A lysine stands on one of the strands of TFB5, offering a positive charge at its tip and a long, greasy stem beneath it. TFB5, a subunit of the general transcription and DNA repair factor IIH, is our target, and the binder is an 82-residue miniprotein. Calculation alone decides whether a change strengthens, weakens or maintains binding, and the structures too are computed rather than measured.

Target sequence: MVHATKGVLVTCDATMKQFLLFLDKEHHFIIKDLDETHLLVDAAKATLIQEKMNEMYEENTYVPIKTDN

Starting binder: SNSPWGVIFEKGDVKAAKRVLAKQEEMLENFDDEEAYEKIAEEIESIVEGSDYEVIEVEPIESKEDLEFIIRRVKKFIAENQ

Predicted structure:
């Protein structure tokens, strides 16, 4: 009997993984927790999750005041 | 069109897993060769279709680092199920 679980591989650091585990409580996108830095994510939600990850990284970056060029 | 070499075994035939691993390592050596890619993918699909197993299929695989992770997981499965 063939049984396949399909998904998108997400690679992340420990901080991002904790963020994603928190989001998963509400959005239910994690299919499997593969290891400390890898998750299998529902393909239908992969784009949304990538956007959330990008937003998280941007919030951790200090943005200078717009007074230059 | 798909990435059947993105297969991680969770349950099943260790012999099939060893055959798939050999093809995944061949793919890693030829990662940028599109013709090798297609031939190796067909071989892996044939191995997987012939067995009774449980697998994780990862899509897409766009980097060598992803394939290296997959190879590590298949090696782990083999080591744990010999």
């Amino acid at each position: 009997m063939v049984h396949a679980t399909k998904g998108v591989l997400v690679t992340c650091d420990a901080t991002m993984k904790q963020f994603l585990l928190f989001l998963d409580k509400e959005h239910h996108f994690i299919i499997k927790d593969l290891d400390e830095t890898h998750l299998l994510v529902d393909a239908a939600k992969a784009t949304l999750i990538q956007e959330k990850m990008n937003e998280m990284y941007e919030e951790n970056t200090y943005v200078p005041i717009k007074t230059d060029n | 069109s798909n990435s059947p070499w993105g297969v991680i075994f969770e349950k099943g035939d260790v012999k099939a897993a060893k055959r798939v691993l050999a093809k995944q390592e061949e793919m890693l050596e030829n990662f940028d060769d599109e013709e090798a890619y297609e031939k190796i993918a067909e071989e892996i699909e044939s191995i997987v279709e012939g067995s009774d197993y449980e697998v994780i299929e990862v899509e897409p695989i766009e980097s060598k680092e992803d394939l290296e992770f997959i190879i590590r997981r298949v090696k782990k499965f083999i080591a744990e199920n010999q």

That lysine is the target's K32, and it forms a salt bridge with E10 on the binder's first strand. The binder's second strand pairs with the target's backbone from M1 to G7, while its third helix lies over the target's L9, L34 and H38. Each step alters the template, meaning the best design so far.

## Position 59

What happens when the binder's second strand takes E59->D? The calculation favors it, and it becomes the template. The glutamate offered only a backbone hydrogen bond to the target's G7. Aspartate keeps that bond, rests against the target's K6 and forms a salt bridge with it. The shorter side chain seems to place the charge better.

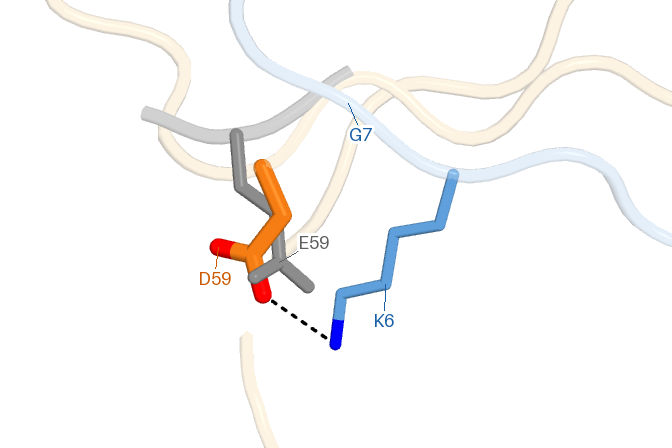
E59->D beside the target's K6 and G7, with the old side chain gray, the new one orange and target residues blue. Dashes in these pictures mark polar contacts in a single prediction; the text counts only contacts that most of the models share.

## Position 55

How does V55->P fare, midway along the same strand? It is predicted to diminish binding sharply, and the template stands. Valine touches the target's A4 and makes backbone hydrogen bonds with H3 and T5, whereas the proline variant cannot be placed reliably. Proline has no amide hydrogen to donate, which probably breaks the strand pairing.

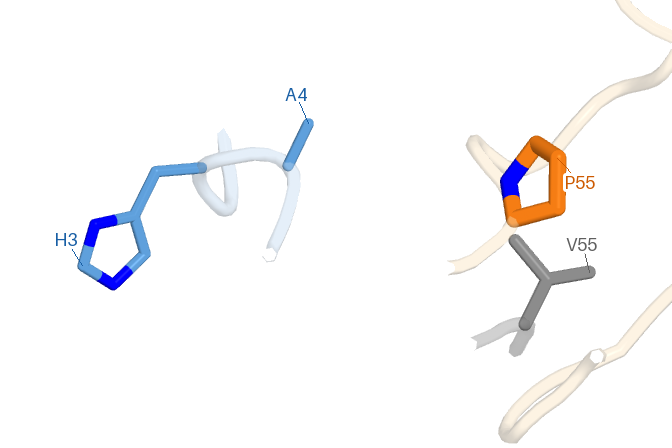
V55->P with the target's H3 and A4.

## Positions 54 and 58

What about putting small hydroxyl side chains on this strand, with E54->S/V58->T? The pair is disfavored and set aside. Serine only grazes the target's H3, where glutamate lay against it, while threonine meets L9 as valine did. The binder's D66 gains a hydrogen bond to the target's T11, but D59 loses its hold on K6. Either substitution could be responsible.

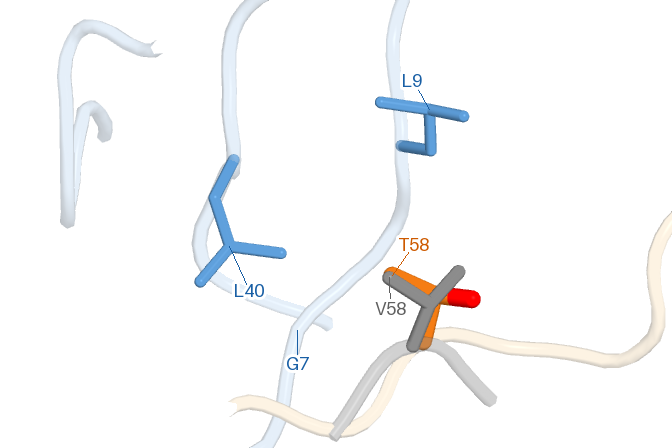
V58->T with the target's G7, L9 and L40.

## Positions 10 and 66

Where does E10->D/D66->F, on the first strand and third helix, lead? The calculation strongly disfavors it, so neither substitution stays. The template has E10 bridging to the target's K32 and D66 against L9, but the variant finds no dependable binding arrangement. Aspartate may fall short of the lysine, or phenylalanine may crowd the helix; this step cannot separate the two.

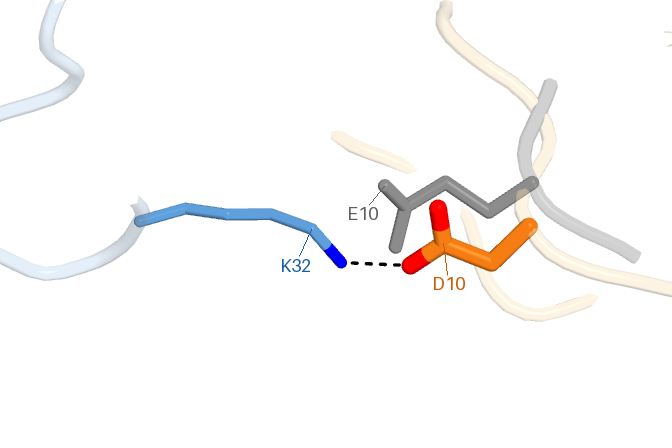
E10->D with the target's K32.

## Position 73

Can a ring stand in for arginine on the third helix, as in R73->Y? This is predicted to diminish binding and is not kept. Arginine hydrogen-bonds to the backbone of the target's L34, whereas tyrosine leans on K32 and L34. New nonpolar contacts appear with the target's I31 and L40, but D59 again lets go of K6. The extra packing apparently does not repay the lost polar interactions.

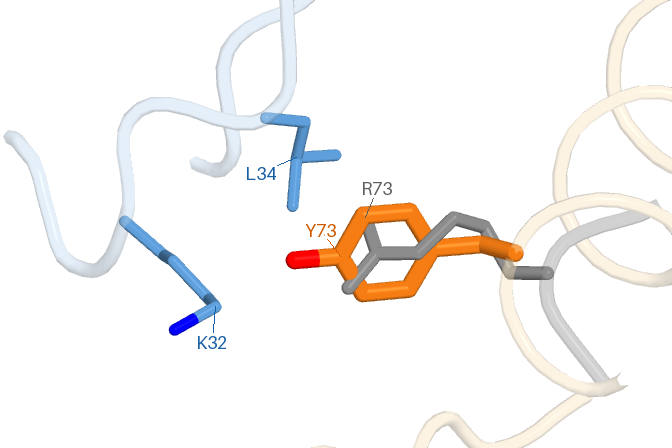
R73->Y with the target's K32 and L34.

## Position 57

What does removing a charge from the second strand with E57->Q do? It is predicted to boost binding and joins the template. Glutamine keeps the backbone bonds to the target's T5 and G7 and the contact with K6, giving up only the touch on A4. These contacts do not explain the gain, though with D59 already pairing with K6, a second acid nearby may be unnecessary.

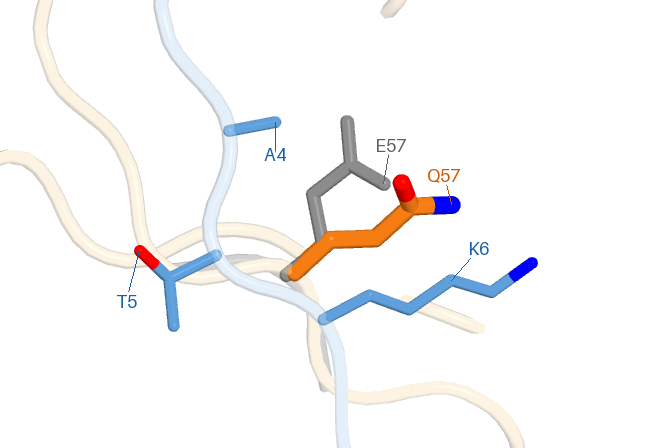
E57->Q with the target's A4, T5 and K6.

## Position 59 with serine

And if that strand takes D59->S? The calculation disfavors it, and aspartate stays. Serine preserves the backbone bond to the target's G7 but loses both the packing and the salt bridge with K6. This supports the idea that reaching the lysine is what makes aspartate useful.

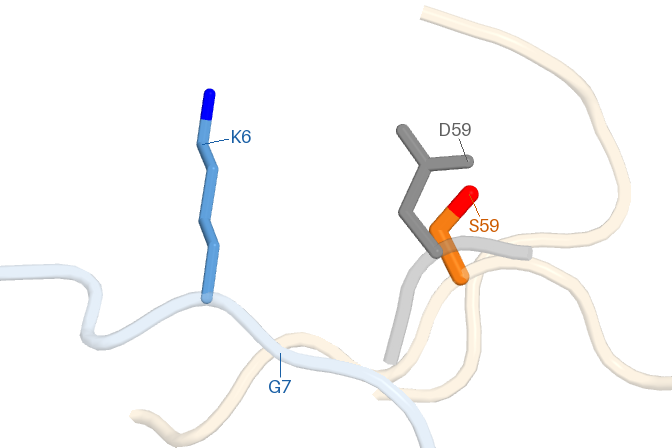
D59->S with the target's K6 and G7.

## Positions 41 and 66

What comes of A41->M/D66->E, on the second and third helices? The pair is favored, and both are carried forward. Position 41 has no lasting contact with the target before or after, and glutamate at 66 lies against the target's L9 as aspartate did. The binder's D52 and Y53 even lose their hydrogen bonds to the target's M1. The contacts leave the gain unexplained, and neither substitution can claim it alone.

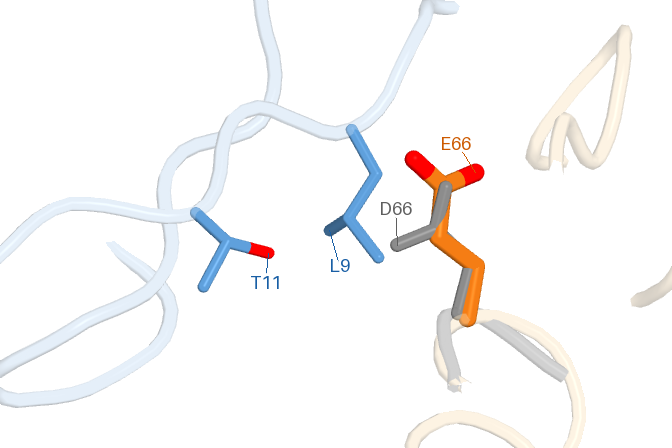
D66->E with the target's L9 and T11.

## Positions 55 and 69

How does the design respond to V55->L/F69->G, on the second strand and third helix? Predicted binding drops steeply, and the template is unchanged. V55 sits against the target's V2 and A4, and F69 covers L9, L34, D35 and H38; the variant has no trustworthy placement. Glycine removes the ring and tends to loosen helices, which makes it a likely cause, but leucine may contribute too.

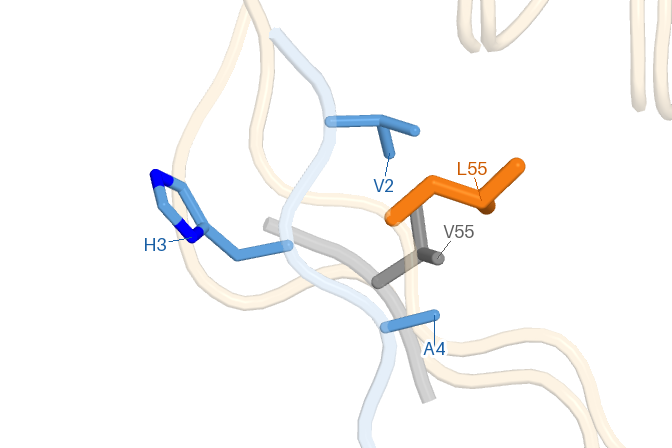
V55->L, laid onto the earlier design's pose, with the target's V2, H3 and A4.

## Positions 50 and 59

What if a loop and the second strand gain bulk through G50->L/D59->W? The calculation disfavors this heavily, and both are dropped. Neither residue at 50 engages the target steadily. Tryptophan retains the bond to the target's G7 and lies along K6, but cannot form the salt bridge. That loss fits the serine result, although replacing a loop glycine could also strain the binder.

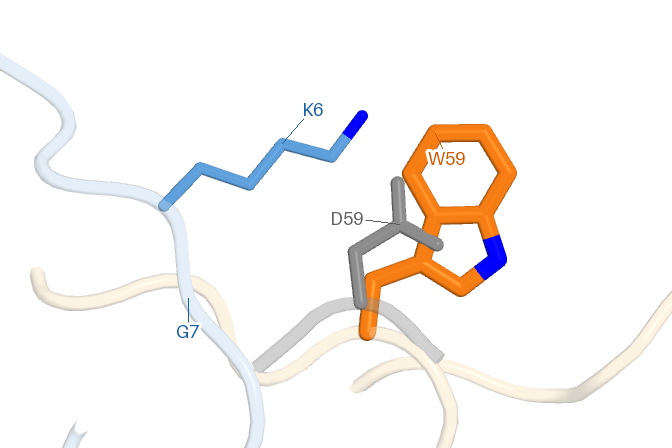
D59->W with the target's K6 and G7.

## Position 10

Does the first strand suit an aromatic residue, with E10->F? It is predicted to diminish binding greatly, so glutamate remains. The ring contacts the target's K32, L34 and L40, but position 10 loses its salt bridge and the binder shifts. Its E54 now pairs with K32, while S51 and Y53 lose backbone bonds to the target's V2 and H3. The new packing seems to come at the expense of strand pairing.

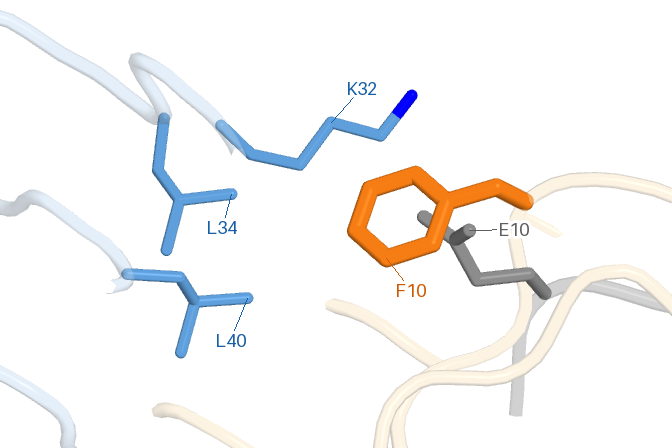
E10->F with the target's K32, L34 and L40.

## Position 56

What follows from I56->M on the second strand? It is disfavored by the calculation and left behind. Isoleucine nestles against the target's K32 and L40, and methionine reaches L34 as well. However, the binder's E10 stops resting on K32, and S51 loses its backbone bond to V2. A longer, more flexible chain may unsettle its neighbors.

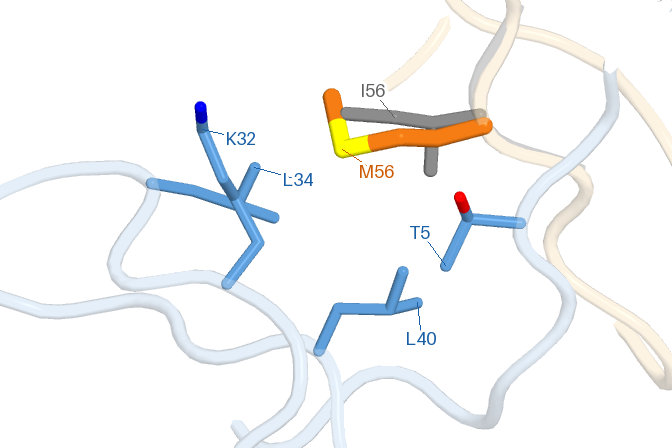
I56->M with the target's T5, K32, L34 and L40.

## Position 66

Does the charge on the third helix matter when we make E66->Q? Predicted binding is essentially unchanged, and the template keeps glutamate. Both side chains lie against the target's L9. Since leucine offers no charge to pair with, shape probably counts for more here.

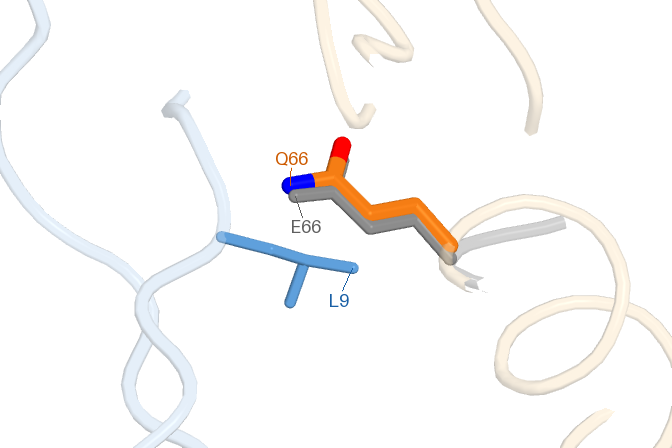
E66->Q with the target's L9.

## Position 56 with tyrosine

How is I56->Y received on the second strand? The calculation strongly disfavors it, and isoleucine stays. Tyrosine adds the target's T5 and I31 to the contacts with K32 and L40, but the binder's S51, Y53 and V55 lose backbone bonds to V2 and H3. As with methionine, a side chain that reaches farther seems to loosen the end of the paired strands.

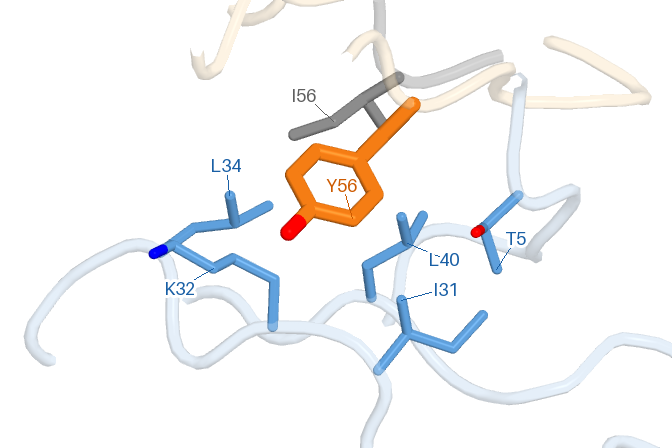
I56->Y with the target's T5, I31, K32, L34 and L40.

## Position 66 with tryptophan

What does E66->W bring to the third helix? It is predicted to diminish binding substantially and is not adopted. Tryptophan meets only the target's L9, just as glutamate did. Farther off, the binder's S51 and V55 lose touch with the target's V2, while Y53 picks it up. The bulky ring may nudge the binder without finding a new partner.

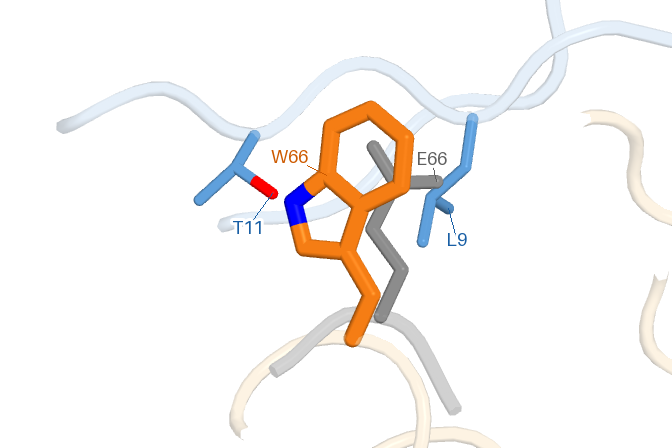
E66->W with the target's L9 and T11.

## Position 69

And what of swapping rings on that helix, with F69->H? The calculation disfavors it by a wide margin, so phenylalanine is retained. F69 spans the target's L9, L34, D35 and H38, while the histidine variant cannot be positioned with any certainty. A smaller, more polar ring probably suits the leucines poorly, consistent with the earlier variant carrying glycine.

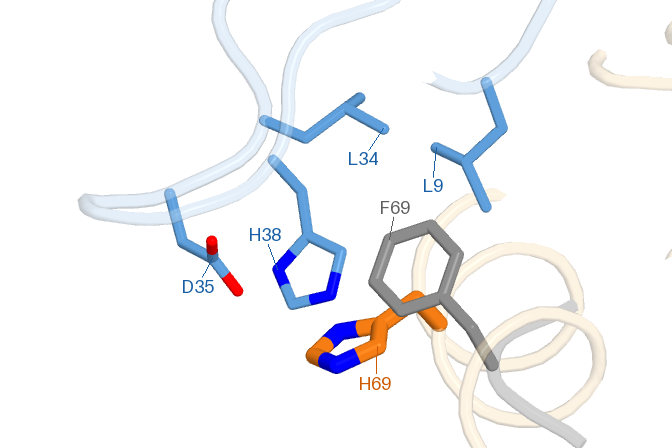
F69->H with the target's L9, L34, D35 and H38.

## The resulting design

The best design carries A41->M/E57->Q/E59->D/D66->E. The calculation favors it far above the start and models its interface with confidence.

Final binder: SNSPWGVIFEKGDVKAAKRVLAKQEEMLENFDDEEAYEKIMEEIESIVEGSDYEVIQVDPIESKEELEFIIRRVKKFIAENQ

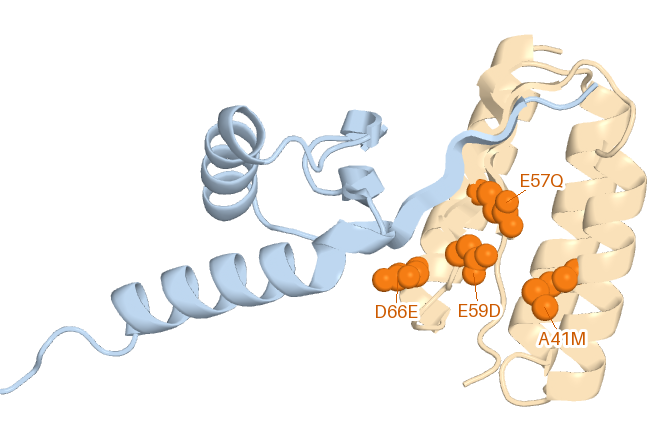
The final complex, with the target pale blue, the binder pale orange and the side chains that differ from the start as orange spheres.

## What TFB5 asks of a binder

The predictions favor a binder strand whose backbone pairs with the target from M1 to G7, here through S51, Y53, V55, Q57 and D59. Along it, they favor valine at 55, compact isoleucine at 56 against the target's K32 and L40, and neutral glutamine at 57. Each of the site's lysines is best met by an acid: the binder's D59 for K6 and E10 for K32.

On the binder's helix, they favor phenylalanine at 69 over the target's L9 and L34, arginine at 73 bonding to the L34 backbone, and glutamate or glutamine at 66. They disfavor proline in the pairing strand, histidine at 69, loss of either salt bridge, and large rings at 10, 56 or 66. Additional side-chain contacts are not predicted to help when they cost the backbone pairing.